The nanobody covered a surface of the minor capsid protein made up of a β-strand, the loops at either end of it, and parts of the neighbouring strands. The strand offered backbone groups for hydrogen bonding, while the side chains around it mixed valines and tyrosines with glutamates and lysines. All structures and binding outcomes described here were predicted by computation rather than measured.

Target sequence: MRYNKRVSFSKETKGSYNPKTSKYDVKEQVYNEVPCNISPLSPQRTNLEYGDVTKDINVIRLNGYFEPQVTHAYIKGVKHIITKRIDYEHDTVFYAEEVK

Starting nanobody: EVQLLESGGGEVQPGGSLRLSCAASGFTVIDAPMSWYRQAPGKQREWVSTIFVSGSTVYAESVKGRFTISRDNAKNTLYLQMSSLRAEDTAVYYCAAAAGSITTVVVGDEESFNYWGQGTLVTVKP

Structure prediction before any mutation:
Amino acid sequence: MRYNKRVSFSKETKGSYNPKTSKYDVKEQVYNEVPCNISPLSPQRTNLEYGDVTKDINVIRLNGYFEPQVTHAYIKGVKHIITKRIDYEHDTVFYAEEVK
Amino acid sequence: EVQLLESGGGEVQPGGSLRLSCAASGFTVIDAPMSWYRQAPGKQREWVSTIFVSGSTVYAESVKGRFTISRDNAKNTLYLQMSSLRAEDTAVYYCAAAAGSITTVVVGDEESFNYWGQGTLVTVKP
């Protein structure tokens, strides 16, 4: 399996109350340019898992375990929401739906 | 090498509009959280607005509704569209970016950003 593609990930978290802004802080952590393999989920698998063959699901396979918790992925700058994460013994796989 | 080059500053009448640009090199603007800060004469630098990698935007209360932060990936440029300008908006405006393999940005925290432009002066006439 080739890991010649690159993906970036992000996670936003709500921080502590900030009296300067009278709001809870917004924090974003980003992991840029992670080596990966990307392939589309087949229409058959998309229907089986999501009930909708028209969903654009990318399967993002990393070369190793990815410890951070993340909510979004960016493929060539296109935002995706992570809908499923599978941690195998030696690698992590994300399922990500394009945000249209 | 990462560089940020601001432009678009100048003199404007109260109520006027300006668009500031921040041309970036050495990273792609949609891959990095970016912010605008400003420093009025004799004052500390203050946060104006942030755009996150996610596309989410946040604004200081003093500029909310009047300023819009945006980015253009084709031109690799960050923008600040300023409208309804007031005398208190007079300042040097700075572009900042958090570029690297792993970045963490907290709204209003200057230490989040590792690259800064040299600034562009905006003067709103009395």

Residues were numbered sequentially along each chain, without an antibody numbering scheme. In the starting complex, the binder's CDR3 paired backbone to backbone with target Val26, Glu28, Val30 and Asn32. CDR2 lay around target Glu12 and Glu28, and CDR1 reached target Asn32 and Gly77. Each variant was made from the best design so far, called the working design, and compared with it. All substitutions were in the binder.

## Variant 1: position 52

Phe52→Tyr made the modelled interaction much weaker. In CDR2, the phenylalanine had rested against target Val26 and Glu28. The variant could not be placed reliably on the target, so poor accommodation of the added hydroxyl was only a possible explanation.

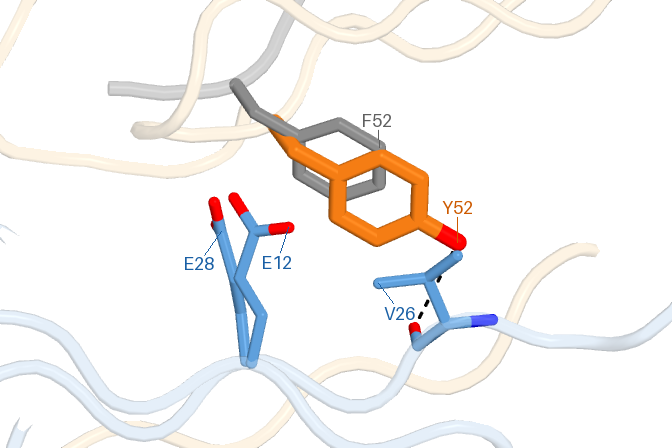
Phe52→Tyr is shown with the old side chain in gray, the new one in orange, and target Glu12, Val26 and Glu28 in blue. Throughout, dashed lines are the polar contacts of just the one model drawn; the text counts only contacts that most of the models share.

## Variant 2: positions 31 and 106

Asp31→Leu + Val106→Thr was far superior by the score and became the working design. In CDR1, the aspartate had held a negative charge near target Glu33. Leucine removed that charge, kept the backbone hydrogen bond to target Asn32 and added packing against target Tyr74. In CDR3, threonine only grazed target Lys27, where valine had packed. The contacts suggested position 31 as the likelier source of the gain, although the substitutions were not tested separately.

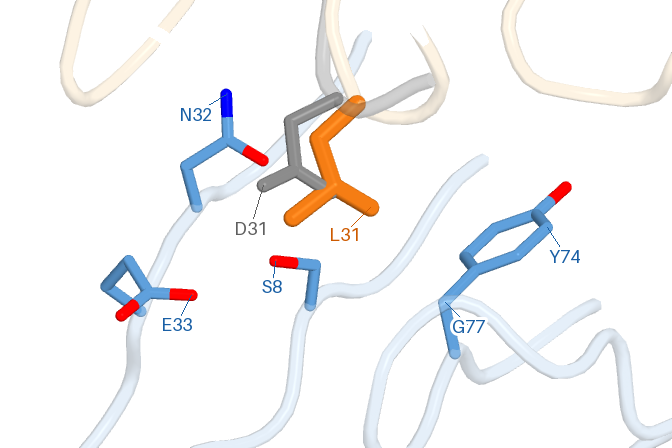
Asp31→Leu is shown beside target Asn32, Glu33 and Tyr74.

## Variant 3: position 53

With Val53→Pro, the modelled interaction became far weaker. This CDR2 valine had made a backbone hydrogen bond to target Glu28 and lain against target Val30 and Tyr74. No dependable pose emerged, but proline lacks an amide hydrogen and restricts the backbone, either of which could have disturbed the loop.

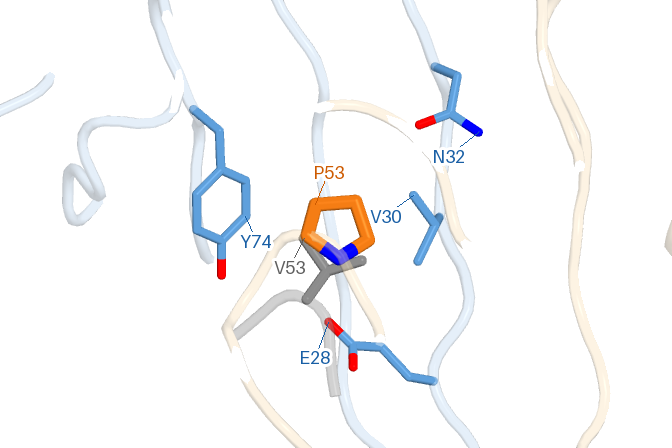
Val53→Pro is shown among target Glu28, Val30 and Tyr74.

## Variant 4: position 52

Phe52→Tyr, now made alongside binder Leu31 and Thr106, was inferior by the score. Tyrosine retained the packing on target Val26 and Glu28 and added a hydrogen bond to the Val26 backbone. However, the hydrogen bonds from binder Ser56 to target Glu12 and from binder Val107 to target Val26 disappeared, suggesting that the new bond came at the expense of existing ones.

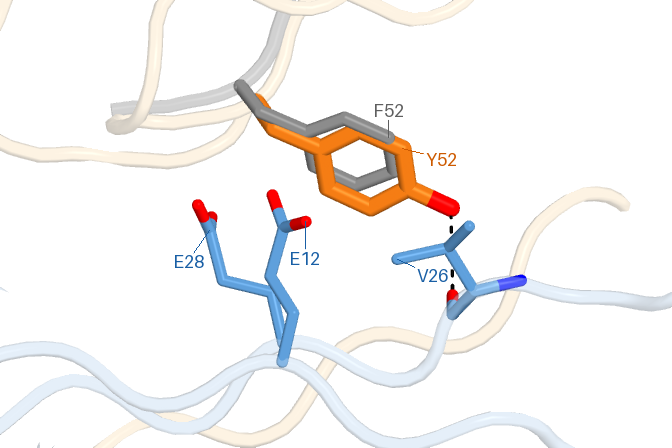
Phe52→Tyr is shown near target Glu12, Val26 and Glu28.

## Variant 5: positions 52 and 54

Phe52→Trp + Ser54→Lys greatly weakened the modelled interaction. Tryptophan still lay against target Val26 and Glu28. Lysine replaced the serine's hydrogen bond to target Glu12 with a salt bridge, while binder Ser56 lost its bond to that glutamate. Two larger side chains may have crowded CDR2 despite the complementary charge.

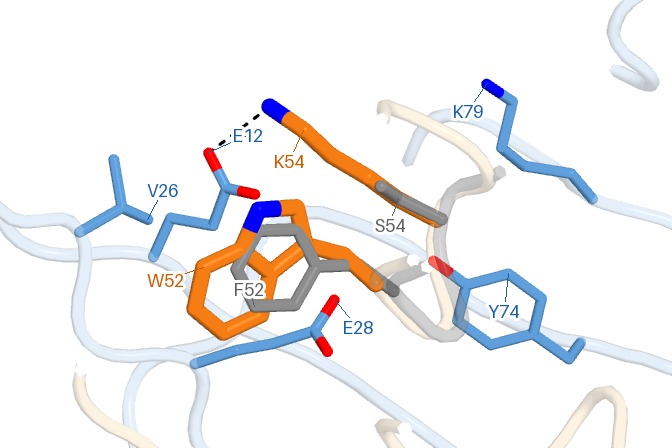
Phe52→Trp + Ser54→Lys is shown with target Glu12, Val26, Glu28, Tyr74 and Lys79.

## Variant 6: positions 52 and 101

Phe52→Val + Ser101→Arg strengthened the modelled interaction, and both substitutions were carried forward. Valine kept the contact with target Glu28 but gave up that with target Val26. In CDR3, arginine made the same backbone pairing with target Asn32 as serine had, and binder Thr106 gained packing against target Lys27. These contacts did not clearly explain the gain or assign it to either substitution.

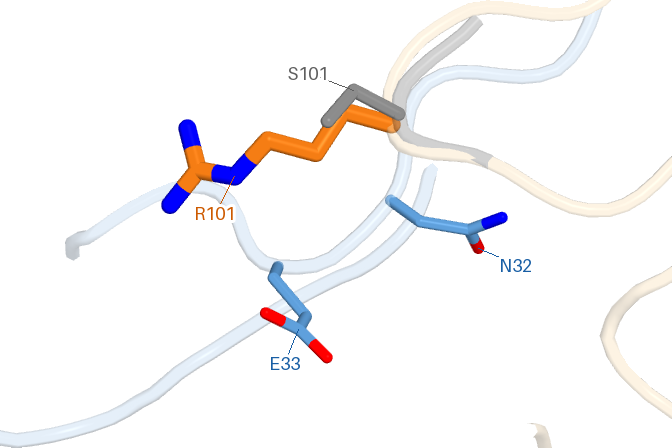
Ser101→Arg is shown beside target Asn32 and Glu33.

## Variant 7: position 58

Val58→Tyr was superior by the score and entered the working design. Valine at this CDR2 position had touched only target Val26, whereas tyrosine also packed against target Tyr24 and hydrogen-bonded to target Glu12. Binder Val107 and the framework residues Trp47 and Lys64 gained contacts with target Tyr24 too, although binder Thr106 lost packing against target Asp25. A ring tipped with a hydroxyl appeared to suit a site with both nonpolar and acidic neighbours.

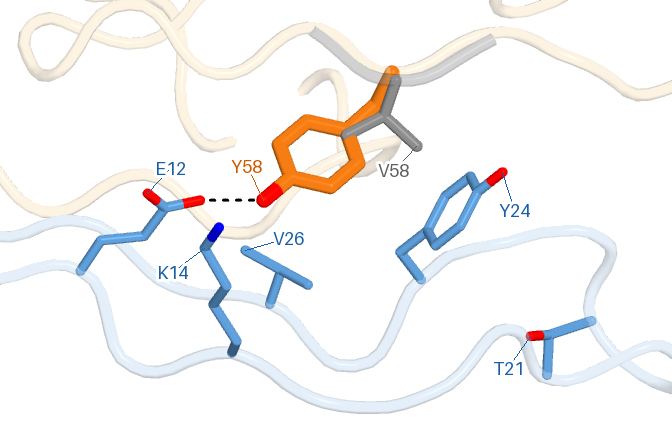
Val58→Tyr is shown among target Glu12, Tyr24 and Val26.

## Variant 8: positions 53 and 56

Val53→Phe + Ser56→Gln proved far inferior by the score. Phenylalanine kept the valine's contacts and reached target Ser10, but glutamine did not maintain the serine's hydrogen bond to target Glu12. CDR1 also lost contacts with target Val30, Asn32 and Gly77, possibly because the larger ring displaced that adjacent loop.

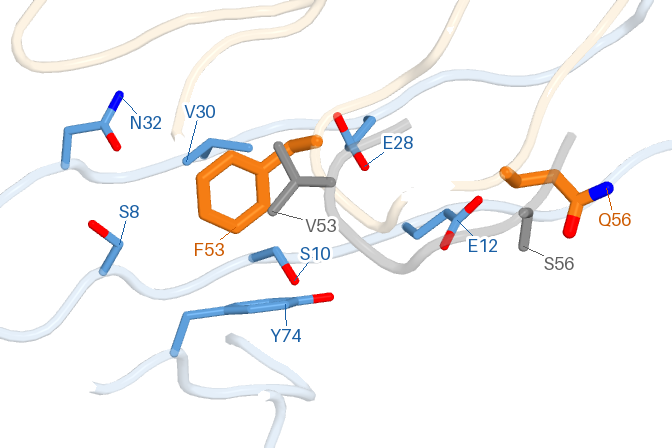
Val53→Phe + Ser56→Gln is shown with target Ser10, Glu12, Glu28, Val30 and Tyr74.

## Variant 9: positions 104 and 105

After Thr104→Pro + Val105→Trp, the modelled interaction was much weaker. In CDR3, the threonine had packed against target Gln29 and the valine had paired with the backbone of target Glu28. The variant's placement was uncertain. Proline fits poorly within most β-strands and may have broken the pairing, though the bulk of tryptophan could also have contributed.

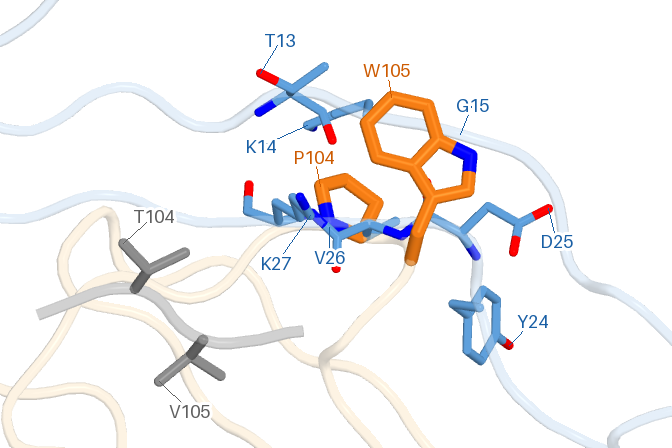
Thr104→Pro + Val105→Trp is laid onto the working design's pose, with target Tyr24, Asp25, Val26 and Lys27 drawn.

## Variant 10: positions 58 and 107

Tyr58→Leu + Val107→Pro was markedly inferior by the score. Both new residues still touched target Val26, but leucine could not reproduce the hydrogen bond to target Glu12, and proline lost the backbone pairing with Val26. Both positions, along with binder Trp47 and Lys64, also lost contact with target Tyr24, suggesting that this end of the interface had loosened.

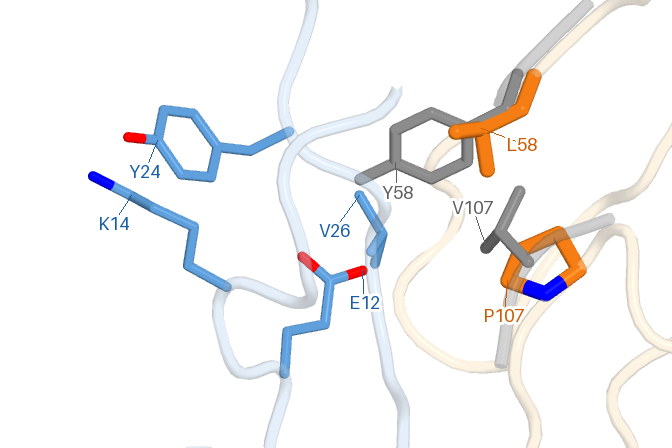
Tyr58→Leu + Val107→Pro is shown near target Glu12, Tyr24 and Val26.

## Variant 11: positions 30 and 100

Ile30→Gln + Gly100→Gln gave a weaker modelled interaction. In CDR1, glutamine lay against target Gly77 as isoleucine had and added a hydrogen bond to its backbone. In CDR3, position 100 kept its backbone bond to target Asn32. The contacts left the decline unexplained.

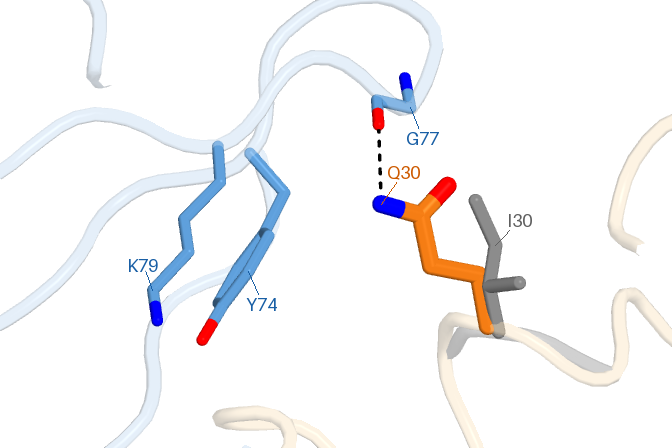
Ile30→Gln is shown beside target Tyr74, Gly77 and Lys79.

## Variant 12: positions 52 and 100

Val52→Arg + Gly100→Ser was far inferior by the score. The valine had packed against target Glu28, and the glycine had made a backbone hydrogen bond to target Asn32. No reliable complex was predicted. Although arginine could in principle pair with the glutamate, it may have been too long for the site, and an effect of the serine could not be excluded.

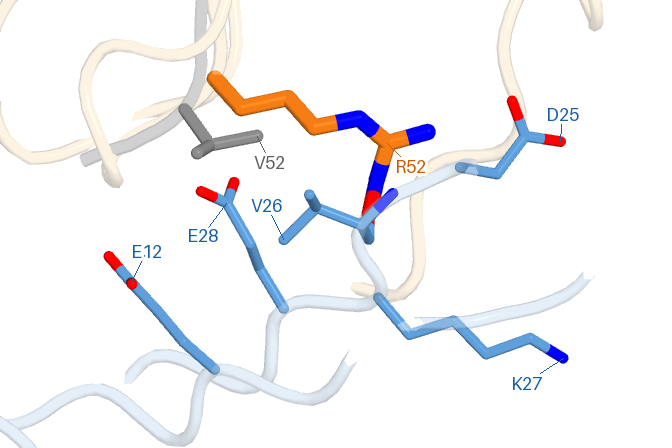
Val52→Arg is shown among target Glu12, Val26, Lys27 and Glu28.

## Variant 13: position 31

Leu31→Glu weakened the modelled interaction. The backbone hydrogen bond to target Asn32 survived, but packing against target Tyr74 was lost and a negative charge again sat near target Glu33. Binder Pro33 also lost its packing on target Val30. This single substitution supported the inference that a nonpolar residue suited position 31 better than an acid.

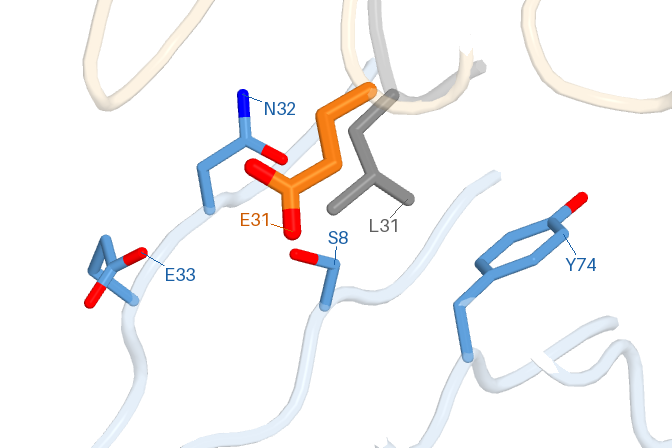
Leu31→Glu is shown with target Asn32, Glu33 and Tyr74.

## Variant 14: positions 105 and 109

Val105→Ser + Asp109→Ser left the modelled interaction far weaker. The valine had paired with the backbone of target Glu28, whereas the aspartate had only brushed target Lys23. Serine favors β-structure less than valine and might have destabilized the CDR3 strand, but without a trustworthy pose this remained conjecture.

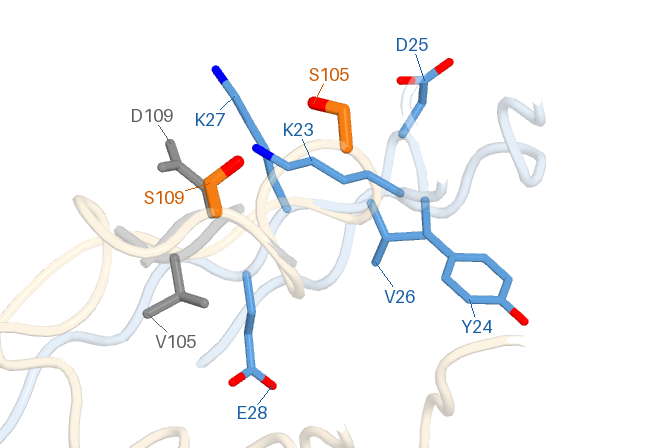
Val105→Ser + Asp109→Ser is laid onto the working design's pose, with target Lys23, Val26, Lys27 and Glu28 drawn.

## Variant 15: positions 33 and 102

Pro33→Tyr + Ile102→Phe was greatly inferior by the score. In CDR1, tyrosine exchanged the proline's contact with target Val30 for packing and hydrogen bonds at target Glu28. In CDR3, phenylalanine kept the contact with target Tyr31 and added one with target Gln29. Meanwhile, binder Ser56 and Tyr58 lost their bonds to target Glu12, so disturbance of CDR2 may have outweighed the new contacts.

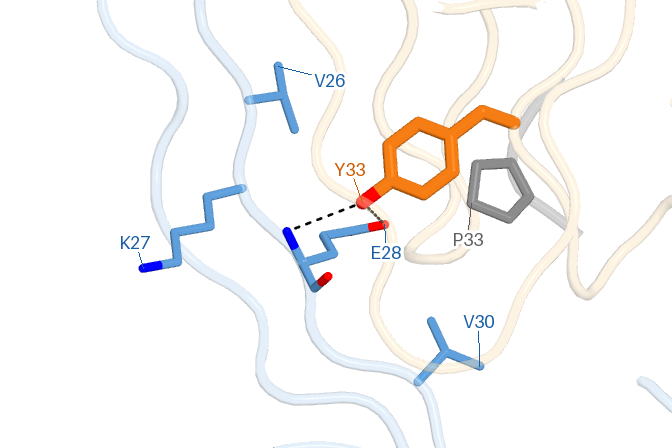
Pro33→Tyr is shown near target Val26, Glu28 and Val30.

## Variant 16: positions 104 and 107

With Thr104→His + Val107→Gln, the modelled interaction weakened sharply. Histidine added a hydrogen bond to target Gln29, and glutamine added one to the backbone of target Val26. However, target Tyr24 lost its contacts with binder positions 47, 58, 64 and 107, and binder Lys64 came near the similarly charged target Lys23. These changes plausibly cost more than the added bonds supplied.

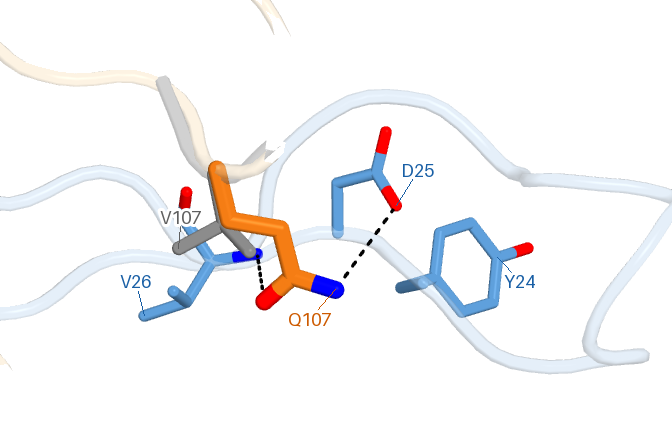
Val107→Gln is shown beside target Tyr24, Asp25 and Val26.

## Variant 17: position 33

Pro33→Ala was about equal by the score and was not carried forward. Proline had rested on target Val30, whereas alanine made only glancing contact with target Glu28. The proline's packing therefore seemed dispensable when a small residue took its place.

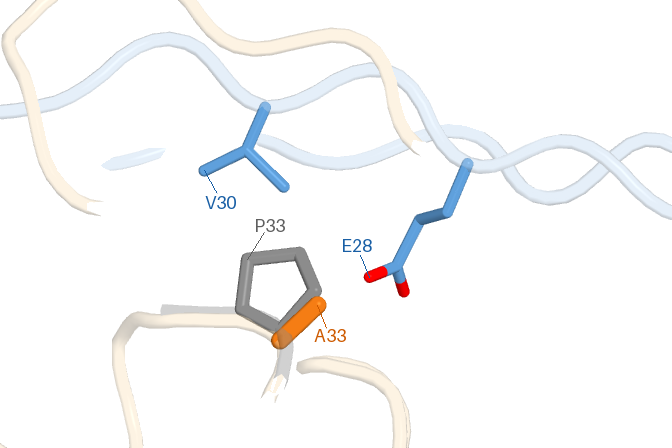
Pro33→Ala is shown with target Glu28 and Val30.

## Variant 18: positions 31 and 108

Leu31→His + Gly108→Glu was inferior by the score. Histidine kept the backbone bond to target Asn32 but packed against that residue instead of target Tyr74. Position 108 remained peripheral, skimming target Thr21 in place of Lys23. The decline may also have reflected losses elsewhere, including the bond from binder Tyr58 to target Glu12 and the packing of binder Val107 on target Tyr24.

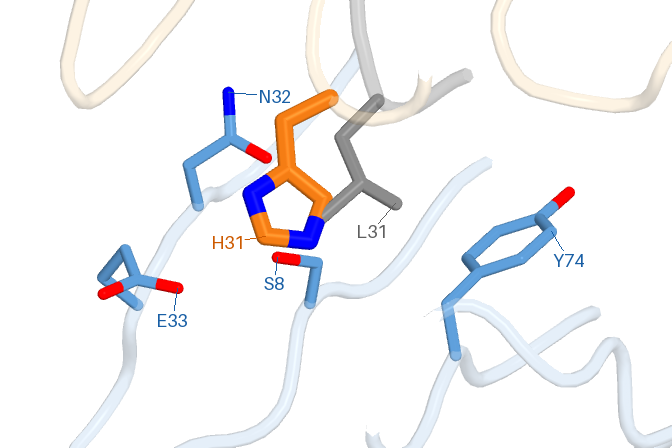
Leu31→His is shown among target Asn32, Glu33 and Tyr74.

## Variant 19: positions 107 and 108

Val107→Ile + Gly108→Pro made the modelled interaction weaker. Isoleucine preserved the pairing and packing with target Val26 but lost contact with target Tyr24, as did binder Trp47 and Tyr58. Proline made no lasting contact, where glycine had grazed target Lys23. Either added bulk or a stiffer loop could have altered the fit.

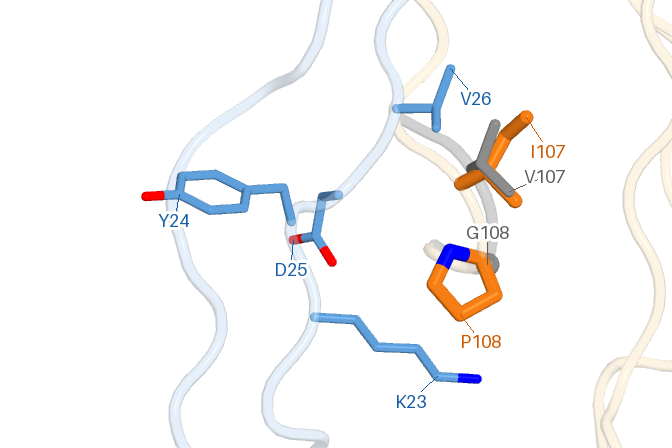
Val107→Ile + Gly108→Pro is shown near target Lys23, Tyr24 and Val26.

## The final design

Variant 7 was the best design overall and was far superior to the start by the score. It carried Asp31→Leu + Phe52→Val + Val58→Tyr + Ser101→Arg + Val106→Thr.

Final nanobody: EVQLLESGGGEVQPGGSLRLSCAASGFTVILAPMSWYRQAPGKQREWVSTIVVSGSTYYAESVKGRFTISRDNAKNTLYLQMSSLRAEDTAVYYCAAAAGRITTVTVGDEESFNYWGQGTLVTVKP

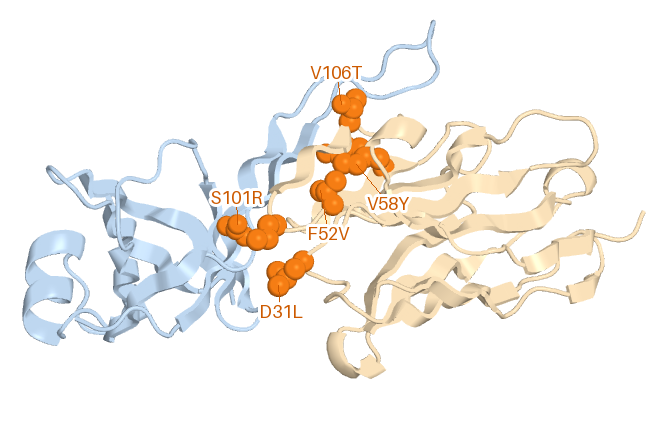
The whole final complex is shown with the target in pale blue, the binder in pale orange, and the side chains that differ from the start as orange spheres.

## What the predictions favored

The predictions favored a CDR3 that paired with the target backbone through binder positions 101, 103, 105 and 107. Valine was the preferred residue at 105 and 107, the latter also packing against target Tyr24 and Val26, although every replacement of either came with a second substitution. In CDR1, nonpolar leucine at 31 suited the surface beside target Tyr74 and Glu33, and either proline or alanine served at 33.

In CDR2, the favored arrangement placed compact valines at 52 and 53 against target Glu28, and serines at 54 and 56 within hydrogen-bonding reach of target Glu12. Tyrosine at 58 linked that glutamate to the packing around target Tyr24, which binder Trp47 and Lys64 also contacted.

The predictions disfavored an acid at binder position 31, tyrosine at 52 and proline at 53. Less directly, paired substitutions argued against large residues at 33 and 52 to 54, and against proline in or just beyond the paired CDR3 strand. Added hydrogen bonds or a salt bridge did not make up, in the predictions, for the loss of existing contacts with target Glu12 or Tyr24.